# A nanobody against the FeS assembly protein IscX

The target is IscX, a small, acidic bacterial protein associated with iron–sulfur cluster assembly. The site combines a glutamate-rich helix near its N-terminus, part of its C-terminal helix and the neighboring loops.

Target sequence: MELKWDQAEEIAEVLAENHPGLNPLQARFTDLRQWVIDLDEFGDEPSAASEGKLEAIQMAWHELYKENGGE

Starting nanobody sequence: QVQLVETGGGLVQPGGSLRLSCAASGFTVSSYSMGWARQVPGKGLEWVSRILRRGFALYQDSVKGRFTISRDNAKSTVYLQMNSLKPEDTAVYYCAKFGMKADEEKILWGQGTQVTVSS

Predicted structure:
């Protein structure tokens, strides 16, 4: 399965499923990066991560977290 | 009560087609990521396809281009259209619902439907 770094919304959906109830604003960017790389659904270059792409993923995940009853 | 019921399995010749249906009840299908996994006898489960909450579809490499996952929200049903079937596609196929909240099961499984591809 082939998610790319620029697919922040799709990556966030999978991360939210794997970490139900986790507030993504409490995740370290080093953990966030590693969780994306370790997804079976992910198929991009690990070295192509950037702070901006990680921020987009975090914010997309936070929107899902809020939709599911989080703060 | 949340339930998933798969139908549409059967015996088909190589090159043939089947459409699997997963009837869902007790939740809004469009609010969750849904998927199909399969179990070949003597092996573990493997993911075949997933449809994300917003409609993006993912496929295992071996089925990409041959299988299509879709969702009909009005019928509360997820489909797997399987074309160009091969003997190695023989398995029990399970529908799955992915939980998103801390108080939900991580994955809810159906009971499965047998697909057999043989001449």
């Amino acid at each position: 399965m082939e998610l790319k770094w620029d697919q922040a919304e799709e990556i966030a959906e999978v991360l939210a499923e794997n970490h139900p109830g986790l507030n993504p604003l409490q995740a370290r960017f080093t953990d966030l990066r590693q969780w994306v790389i370790d997804l079976d659904e992910f198929g991009d270059e690990p070295s192509a991560a950037s702070e901006g792409k990680l921020e987009a993923i975090q914010m997309a995940w936070h929107e899902l977290y809020k939709e599911n009853g989080g703060e | 009560q949340v339930q998933l019921v798969e139908t549409g399995g059967g015996l088909v010749q190589p090159g043939g087609s089947l459409r699997l249906s997963c009837a869902a009840s007790g939740f809004t299908v469009s609010s969750y990521s849904m998927g199909w996994a399969r179990q070949v006898p003597g092996k573990g489960l493997e993911w075949v396809s997933r449809i994300l909450r917003r409609g993006f579809a993912l496929y295992q490499d071996s089925v990409k281009g041959r299988f299509t996952i879709s969702r009909d929200n009005a019928k509360s049903t997820v489909y797997l259209q399987m074309n160009s079937l091969k003997p190695e596609d023989t398995a029990v196929y399970y529908c799955a619902k992915f939980g998103m909240k801390a108080d939900e099961e991580k994955i809810l499984w159906g009971q499965g439907t047998q697909v057999t591809v043989s001449s």

In the starting complex, the binder's CDR2 arginines meet the target's acids: Arg50 pairs with Glu17 and Glu41, Arg53 with Glu67, and Arg54 with Glu9. Binder Leu52, Phe56 and Leu58 cover a patch that includes target Met1, Leu3 and Glu10. Numbering is sequential along each chain and follows no antibody scheme.

All structures and binding effects here are computed and await experimental testing. Each round mutates the reference, meaning the best design so far, and is judged against it.

1. F56Y adds a hydroxyl to a CDR2 ring that rests on target Leu3 and Glu10. Predicted target engagement is comparable to that of the reference, which is kept. Tyr56 preserves the packing and adds a hydrogen bond to target Gln7, which may do little more than replace a bond to water.

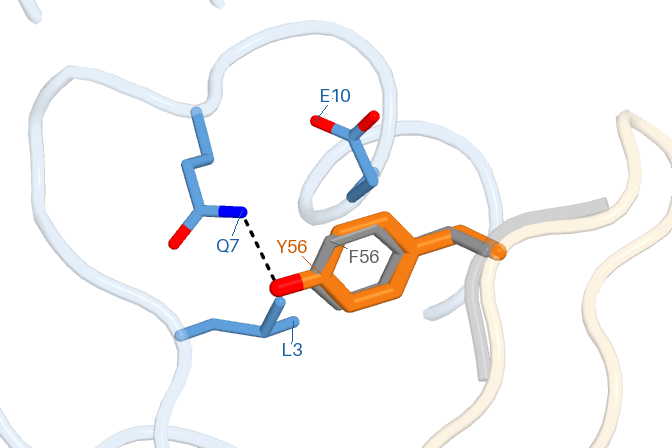
F56Y beside target Leu3, Gln7 and Glu10, with the old side chain in gray, the new one in orange and target residues in blue. These views use one predicted model apiece and draw its polar contacts as dashes; the text follows the consensus of the predictions, so the two can differ.

2. R50N puts a short, neutral amide in place of the arginine that bridges target Glu17 and Glu41. The mutation seems to diminish predicted affinity greatly and is dropped. No reliable binding pose emerges. Asparagine has neither the charge nor the reach to span these carboxylates, which suggests that Arg50 anchors the complex.

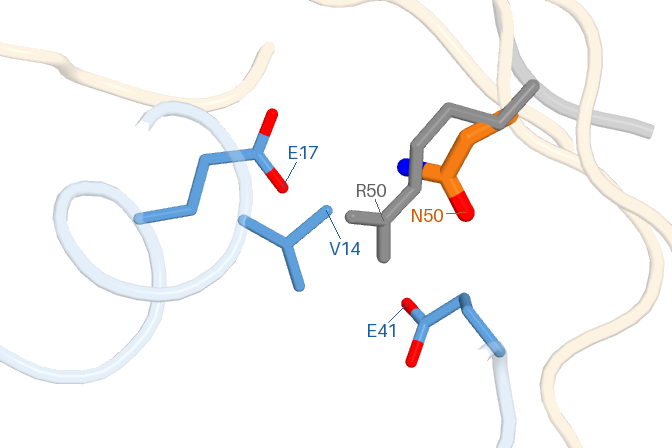
R50N with target Val14, Glu17 and Glu41.

3. R54K exchanges one cation for another at the CDR2 position paired with target Glu9. In a word, the prediction is better, and by a wide margin, so this variant becomes the reference. Lys54 keeps the salt bridge, while binder Arg53 gains packing and a salt bridge with target Glu13, and binder Ser33 loses its hydrogen bond to target Glu17. The slimmer lysine may let its neighbor settle against the helix.

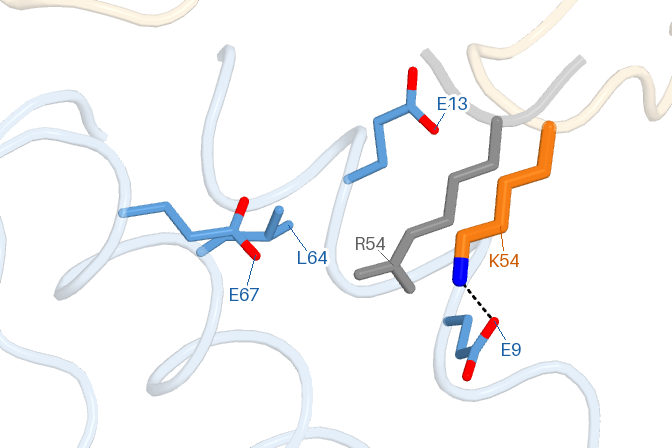
R54K with target Glu9, Glu13, Leu64 and Glu67.

4. S33R/A102F enlarges two small residues: Ser33 in CDR1, which grazes target Glu13 and Glu17, and Ala102 in CDR3, which just reaches target Pro20. What the pair does to modelled binding is reduce it sharply, and neither mutation is kept. The variant cannot be placed with confidence. Crowding is plausible, though either side chain could be responsible.

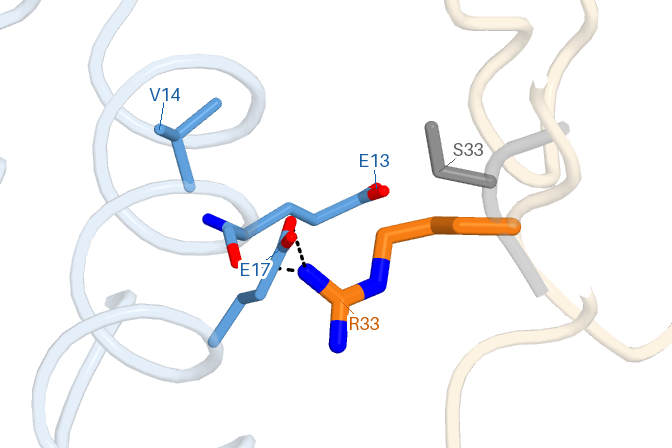
S33R with target Glu13, Val14 and Glu17.

5. R53S/G99S shortens the arginine paired with target Glu13 and Glu67 and adds a side chain to a CDR3 glycine at the edge of target Glu17. Predicted affinity goes up, and both mutations enter the reference. Ser53 keeps the backbone hydrogen bond to Glu13 and adds one from its hydroxyl, while Ser99 remains marginal. Elsewhere, binder Arg50 now lies against target Met1, binder Met100 meets target Glu13, and binder Lys106 hydrogen-bonds to the backbone of target Asn18. The loops may be better seated, but neither mutation can be credited alone.

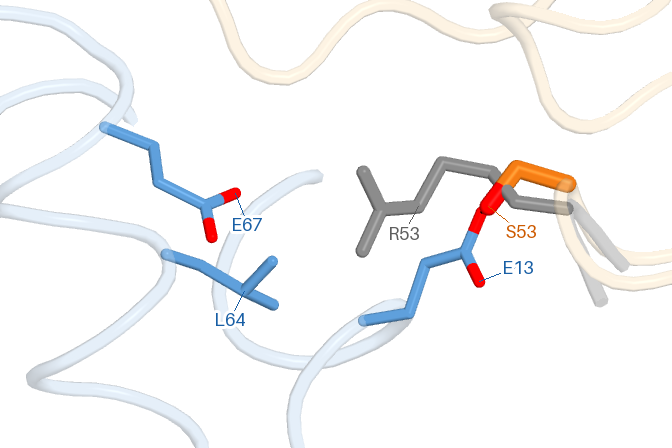
R53S with target Glu13, Leu64 and Glu67.

6. K106H replaces the CDR3 lysine that bonds to the backbone of target Asn18 and leans on Asn18 and Pro20. Computed engagement is greatly reduced, so the reference stands. His106 retains only Pro20, and binder Trp47 and Arg50 lose target Met1, although binder Lys101 gains packing on target Asn68. Histidine, shorter and mostly neutral, probably cannot stand in for a far-reaching amine.

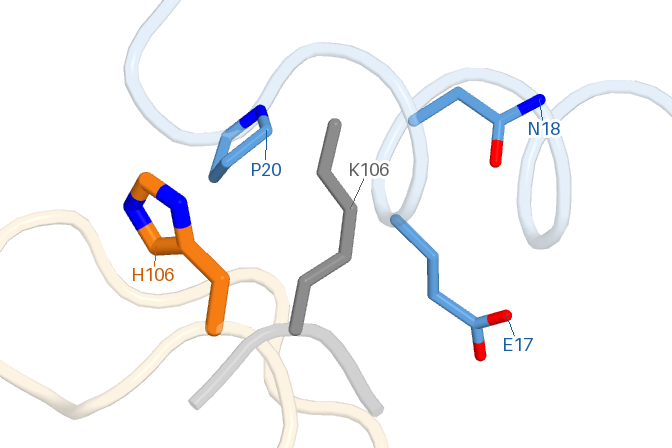
K106H with target Glu17, Asn18 and Pro20.

7. F56N/K101Y removes the ring covering target Leu3 and Glu10 and replaces a CDR3 lysine that skims target Pro20 and Asn68. The pair appears to weaken predicted affinity severely and is set aside. The nanobody adopts a different pose, with Asn56 against target Met59 and Tyr101 lacking a steady partner. Since tyrosine is tolerated at binder position 56, loss of the ring is a reasonable suspect, though K101Y may contribute.

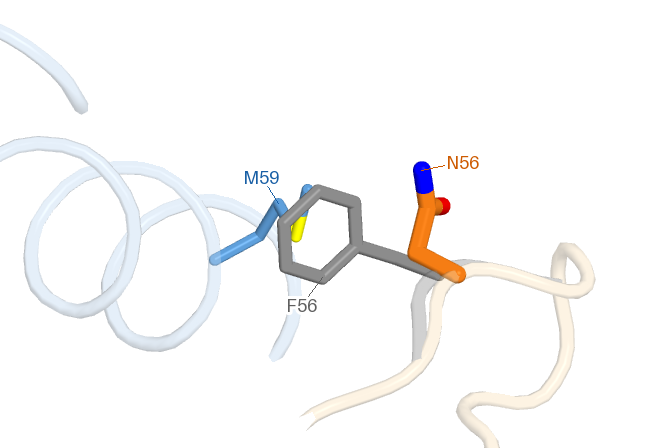
F56N with target Met59, the old binder laid onto the new pose.

8. M100Y puts an aromatic ring where a CDR3 methionine nestles among target Glu13, Ala16, Glu17, Leu64 and Asn68. The one-word summary of the prediction is worse, and Met100 stays. Tyr100 makes hydrogen bonds to target Glu67 and Asn68 but leaves Glu13. Binder Lys106 also loses target Pro20 and trades its bond to the Asn18 backbone for another to that residue. The added polar contacts apparently do not repay the loss of methionine's flexible fit.

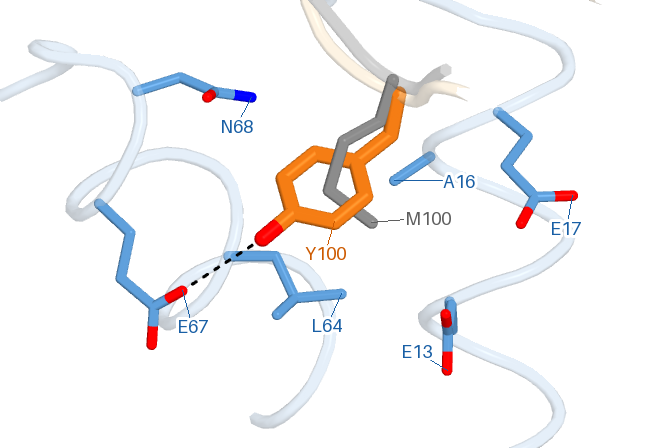
M100Y with target Glu13, Ala16, Glu17, Leu64, Glu67 and Asn68.

9. S53R/A57T returns arginine to the position where serine hydrogen-bonds to target Glu13, and alters a CDR2 alanine with no lasting target contact. What this does to predicted binding is improve it, and both mutations are carried forward. Arg53 again packs against Glu13 and forms salt bridges with it and target Glu67, while Thr57 finds no steady partner. Charge pairing is an attractive explanation, yet the opposite exchange accompanies a gain in round 5. The companion mutations may therefore matter in ways the contacts do not show.

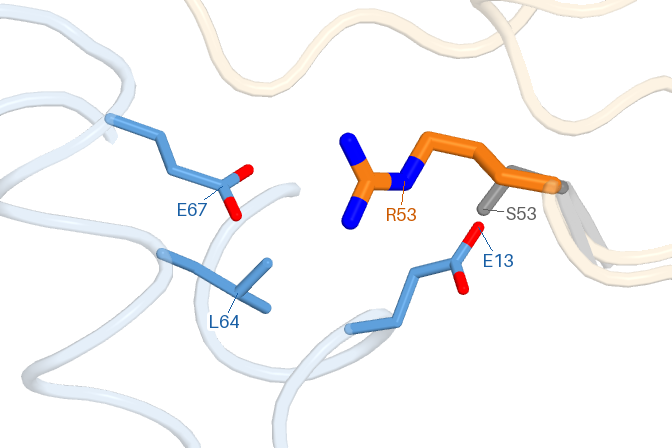
S53R with target Glu13, Leu64 and Glu67.

10. F98N/K101T changes two CDR3 residues, the phenylalanine lying on target Glu17 and the lysine brushing target Pro20 and Asn68. Predicted affinity falls steeply, leaving the reference unchanged. Asn98 still meets Glu17, Thr101 rests on Asn68, and binder Lys64 gains a salt bridge to target Glu2. However, binder Trp47, Arg50 and Leu58 all lose target Met1. One or both mutations may tilt the nanobody away from that residue.

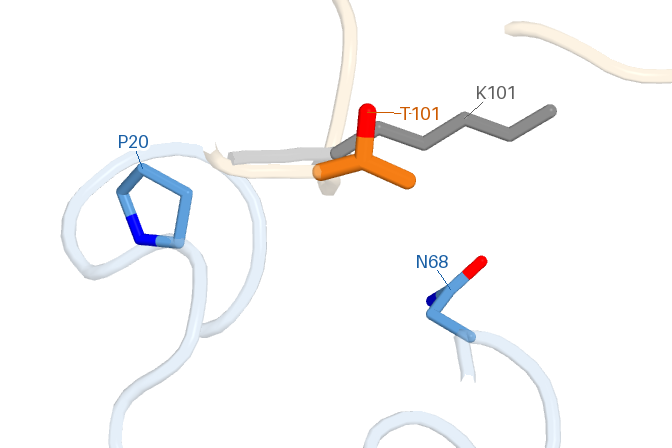
K101T with target Pro20 and Asn68.

11. S33R/F56I lengthens the serine bordering target Glu13 and Glu17 and swaps the ring over target Leu3 and Glu10 for a branched chain. The combination seems to cost a great deal of predicted affinity and is discarded. No dependable pose is found. Arg33 is shared with round 4, which casts suspicion on it, but isoleucine may also be a poor substitute for a flat ring.

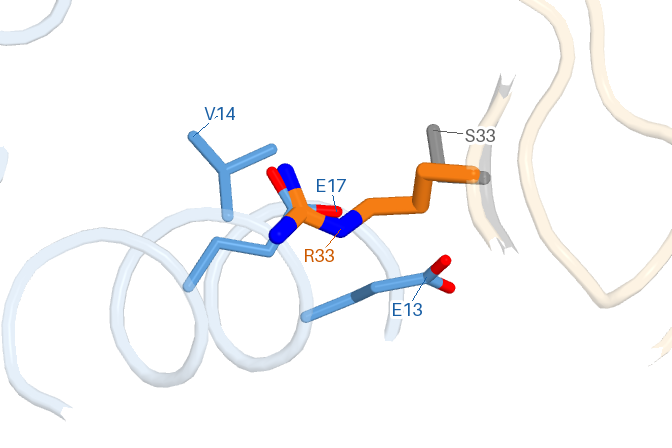
S33R with target Glu13, Val14 and Glu17, the variant laid onto the earlier design's pose.

12. L52F/S99L adds bulk at Leu52, which sits on target Glu10 and Glu13, and at Ser99, which scarcely reaches target Glu17. Put briefly, the prediction is much worse, and the reference holds. Phe52 extends its packing to target Leu3 and Val14, while Leu99 makes no stable contact. Binder Arg50 gains target Glu13 but gives up Glu41 and Met1. The extra packing may thus come at the price of displacing an anchor.

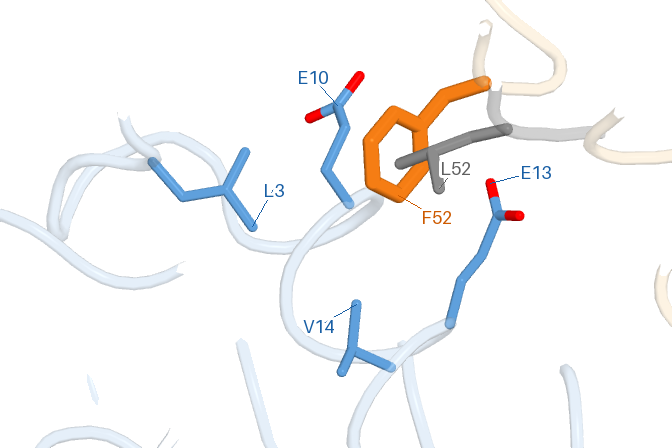
L52F with target Leu3, Glu10, Glu13 and Val14.

13. Y59D/K106N replaces a CDR2 tyrosine in slight contact with target Met1 and the lysine holding the backbone of target Asn18. What the variant does to computed binding is reduce it, so it is not retained. Asp59 stays peripheral, Asn106 bonds to the backbone of target Glu17 instead, and binder Ser33 regains its hydrogen bond to Glu17. Losing Asn18 echoes round 6, and both mutations also shift the binder's charge toward negative, which probably suits an acidic target poorly.

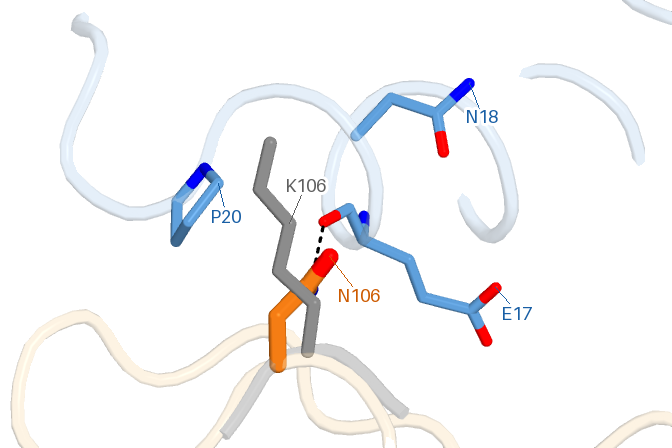
K106N with target Glu17, Asn18 and Pro20.

14. R50N/S99Q removes the arginine that touches target Met1 and pairs with Glu17 and Glu41, and lengthens the serine near Glu17. Predicted affinity drops far below that of the reference, which remains in place. The pose is too uncertain to interpret. R50N alone behaves similarly in round 2, so it is probably enough to explain the loss, and Gln99 offers no evident rescue.

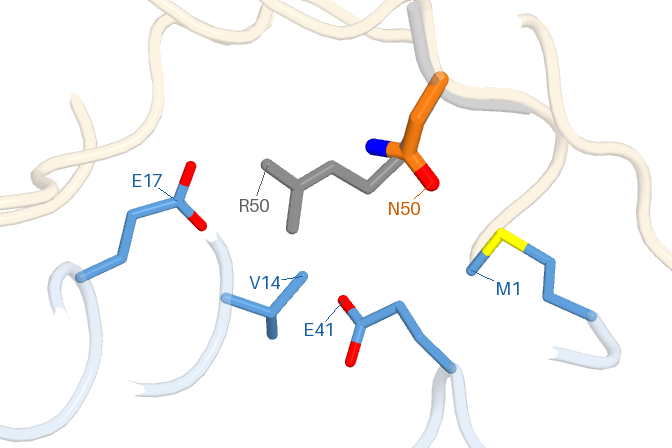
R50N with target Met1, Val14, Glu17 and Glu41, the variant laid onto the earlier design's pose.

15. S33R/A102M enlarges the serine at the fringe of target Glu13 and Glu17 and the alanine that now rests on target Pro20. Modelled engagement is much reduced, and neither mutation is adopted. The nanobody takes another pose, in which Arg33 lies against target Phe29 and Glu55 and pairs with target Glu51, while Met102 has no consistent contact. Every variant containing Arg33 fares badly, suggesting too little room at the original site, although the mutation is never tested alone.

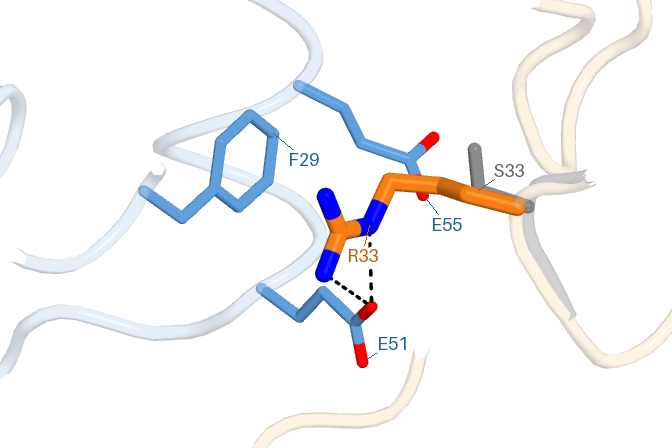
S33R with target Phe29, Glu51 and Glu55, the old binder laid onto the new pose.

16. L58R/Y59W places a charge where leucine contacts target Met1, Leu3 and Glu41, and enlarges the adjacent ring that grazes Met1. These mutations seem to diminish predicted affinity greatly and are left behind. No convincing pose results. Although Glu41 is close, arginine may be a poor cover for the nonpolar Met1 and Leu3; a penalty from tryptophan cannot be excluded.

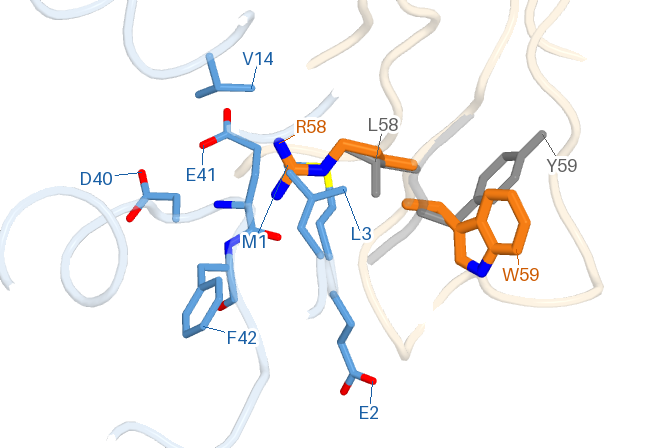
L58R/Y59W with target Met1, Glu2, Leu3, Val14, Asp40, Glu41 and Phe42, the variant laid onto the earlier design's pose.

17. L52Y/M100V enlarges the leucine on target Glu10 and Glu13 and shortens the methionine lying between the target's helices, near Ala16 and Leu64. In short, predicted binding is far worse, and the reference is kept. Without a trustworthy pose, the cause is uncertain. A ring at binder position 52 also accompanies a large loss in round 12, and valine may be too short to span the helices.

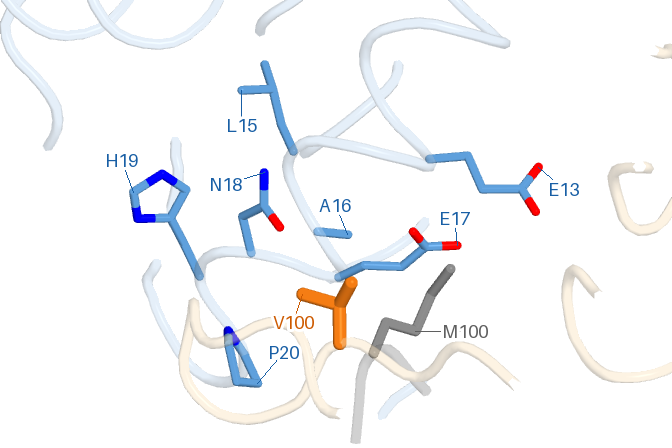
M100V with target Glu13, Leu15, Ala16, Glu17, Asn18, His19 and Pro20, the variant laid onto the earlier design's pose.

18. M100L substitutes a branched side chain of similar size for the methionine touching target Glu13, Ala16, Glu17, Leu64 and Asn68. What it does to predicted binding is reduce it, so methionine is retained. Leu100 loses Leu64 but keeps the other partners, and binder Lys106 gains a hydrogen bond to target Asn18. Together with round 8, this suggests that methionine's length and flexibility let it reach Glu13 and Leu64 at once.

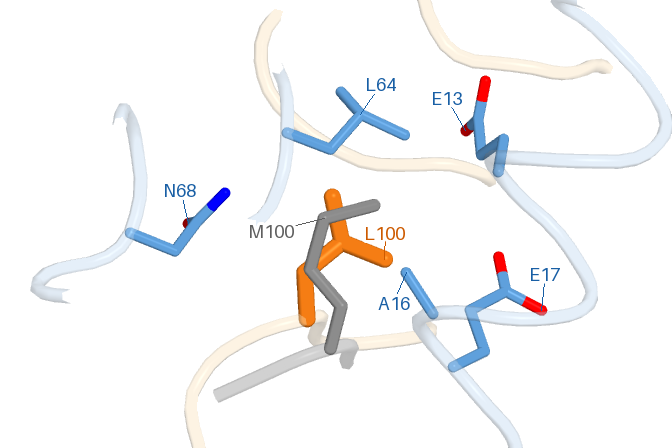
M100L with target Glu13, Ala16, Glu17, Leu64 and Asn68.

The best design in the series is the reference from round 9, which differs from the start by R54K/A57T/G99S. Its predicted binding is far better than that of the starting nanobody, and its interface is modelled with confidence.

Final nanobody sequence: QVQLVETGGGLVQPGGSLRLSCAASGFTVSSYSMGWARQVPGKGLEWVSRILRKGFTLYQDSVKGRFTISRDNAKSTVYLQMNSLKPEDTAVYYCAKFSMKADEEKILWGQGTQVTVSS

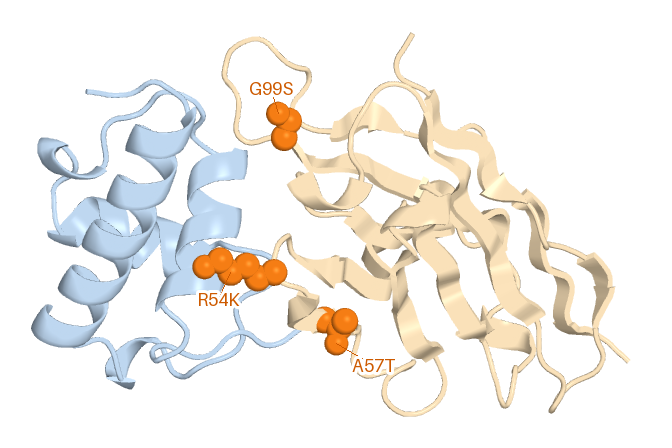
The whole final complex, with the target in pale blue, the binder in pale orange and the side chains that differ from the start as orange spheres.

Against this face of IscX, the predictions favor precisely placed positive charge. Binder Arg50 spans target Glu17 and Glu41, lysine is preferred to arginine at binder position 54 opposite target Glu9, and binder Lys106 reaches the backbone of target Asn18. Binder Arg53 pairs with target Glu13 and Glu67, although serine also serves there, and the separate contributions of binder Thr57 and Ser99 are unresolved.

Around these charges, the predictions favor nonpolar side chains of the appropriate shape. The binder does best with a flexible methionine at 100 between the helices, an aromatic ring at 56 over target Leu3 and Glu10, leucines at 52 and 58, and phenylalanine at 98. Its Trp47, Arg50 and Leu58 together cover target Met1, and several poorly ranked variants lose part or all of that contact.

The clearest changes to avoid are replacing binder Arg50 or Lys106 with shorter, neutral residues and exchanging Met100 for leucine or tyrosine. Paired mutations argue, less conclusively, against added bulk at binder positions 33, 52 and 102, charge at 58, and loss of the rings at 56 and 98. On this target, a new contact is seldom predicted to pay if it unseats the ones that hold the nanobody in position.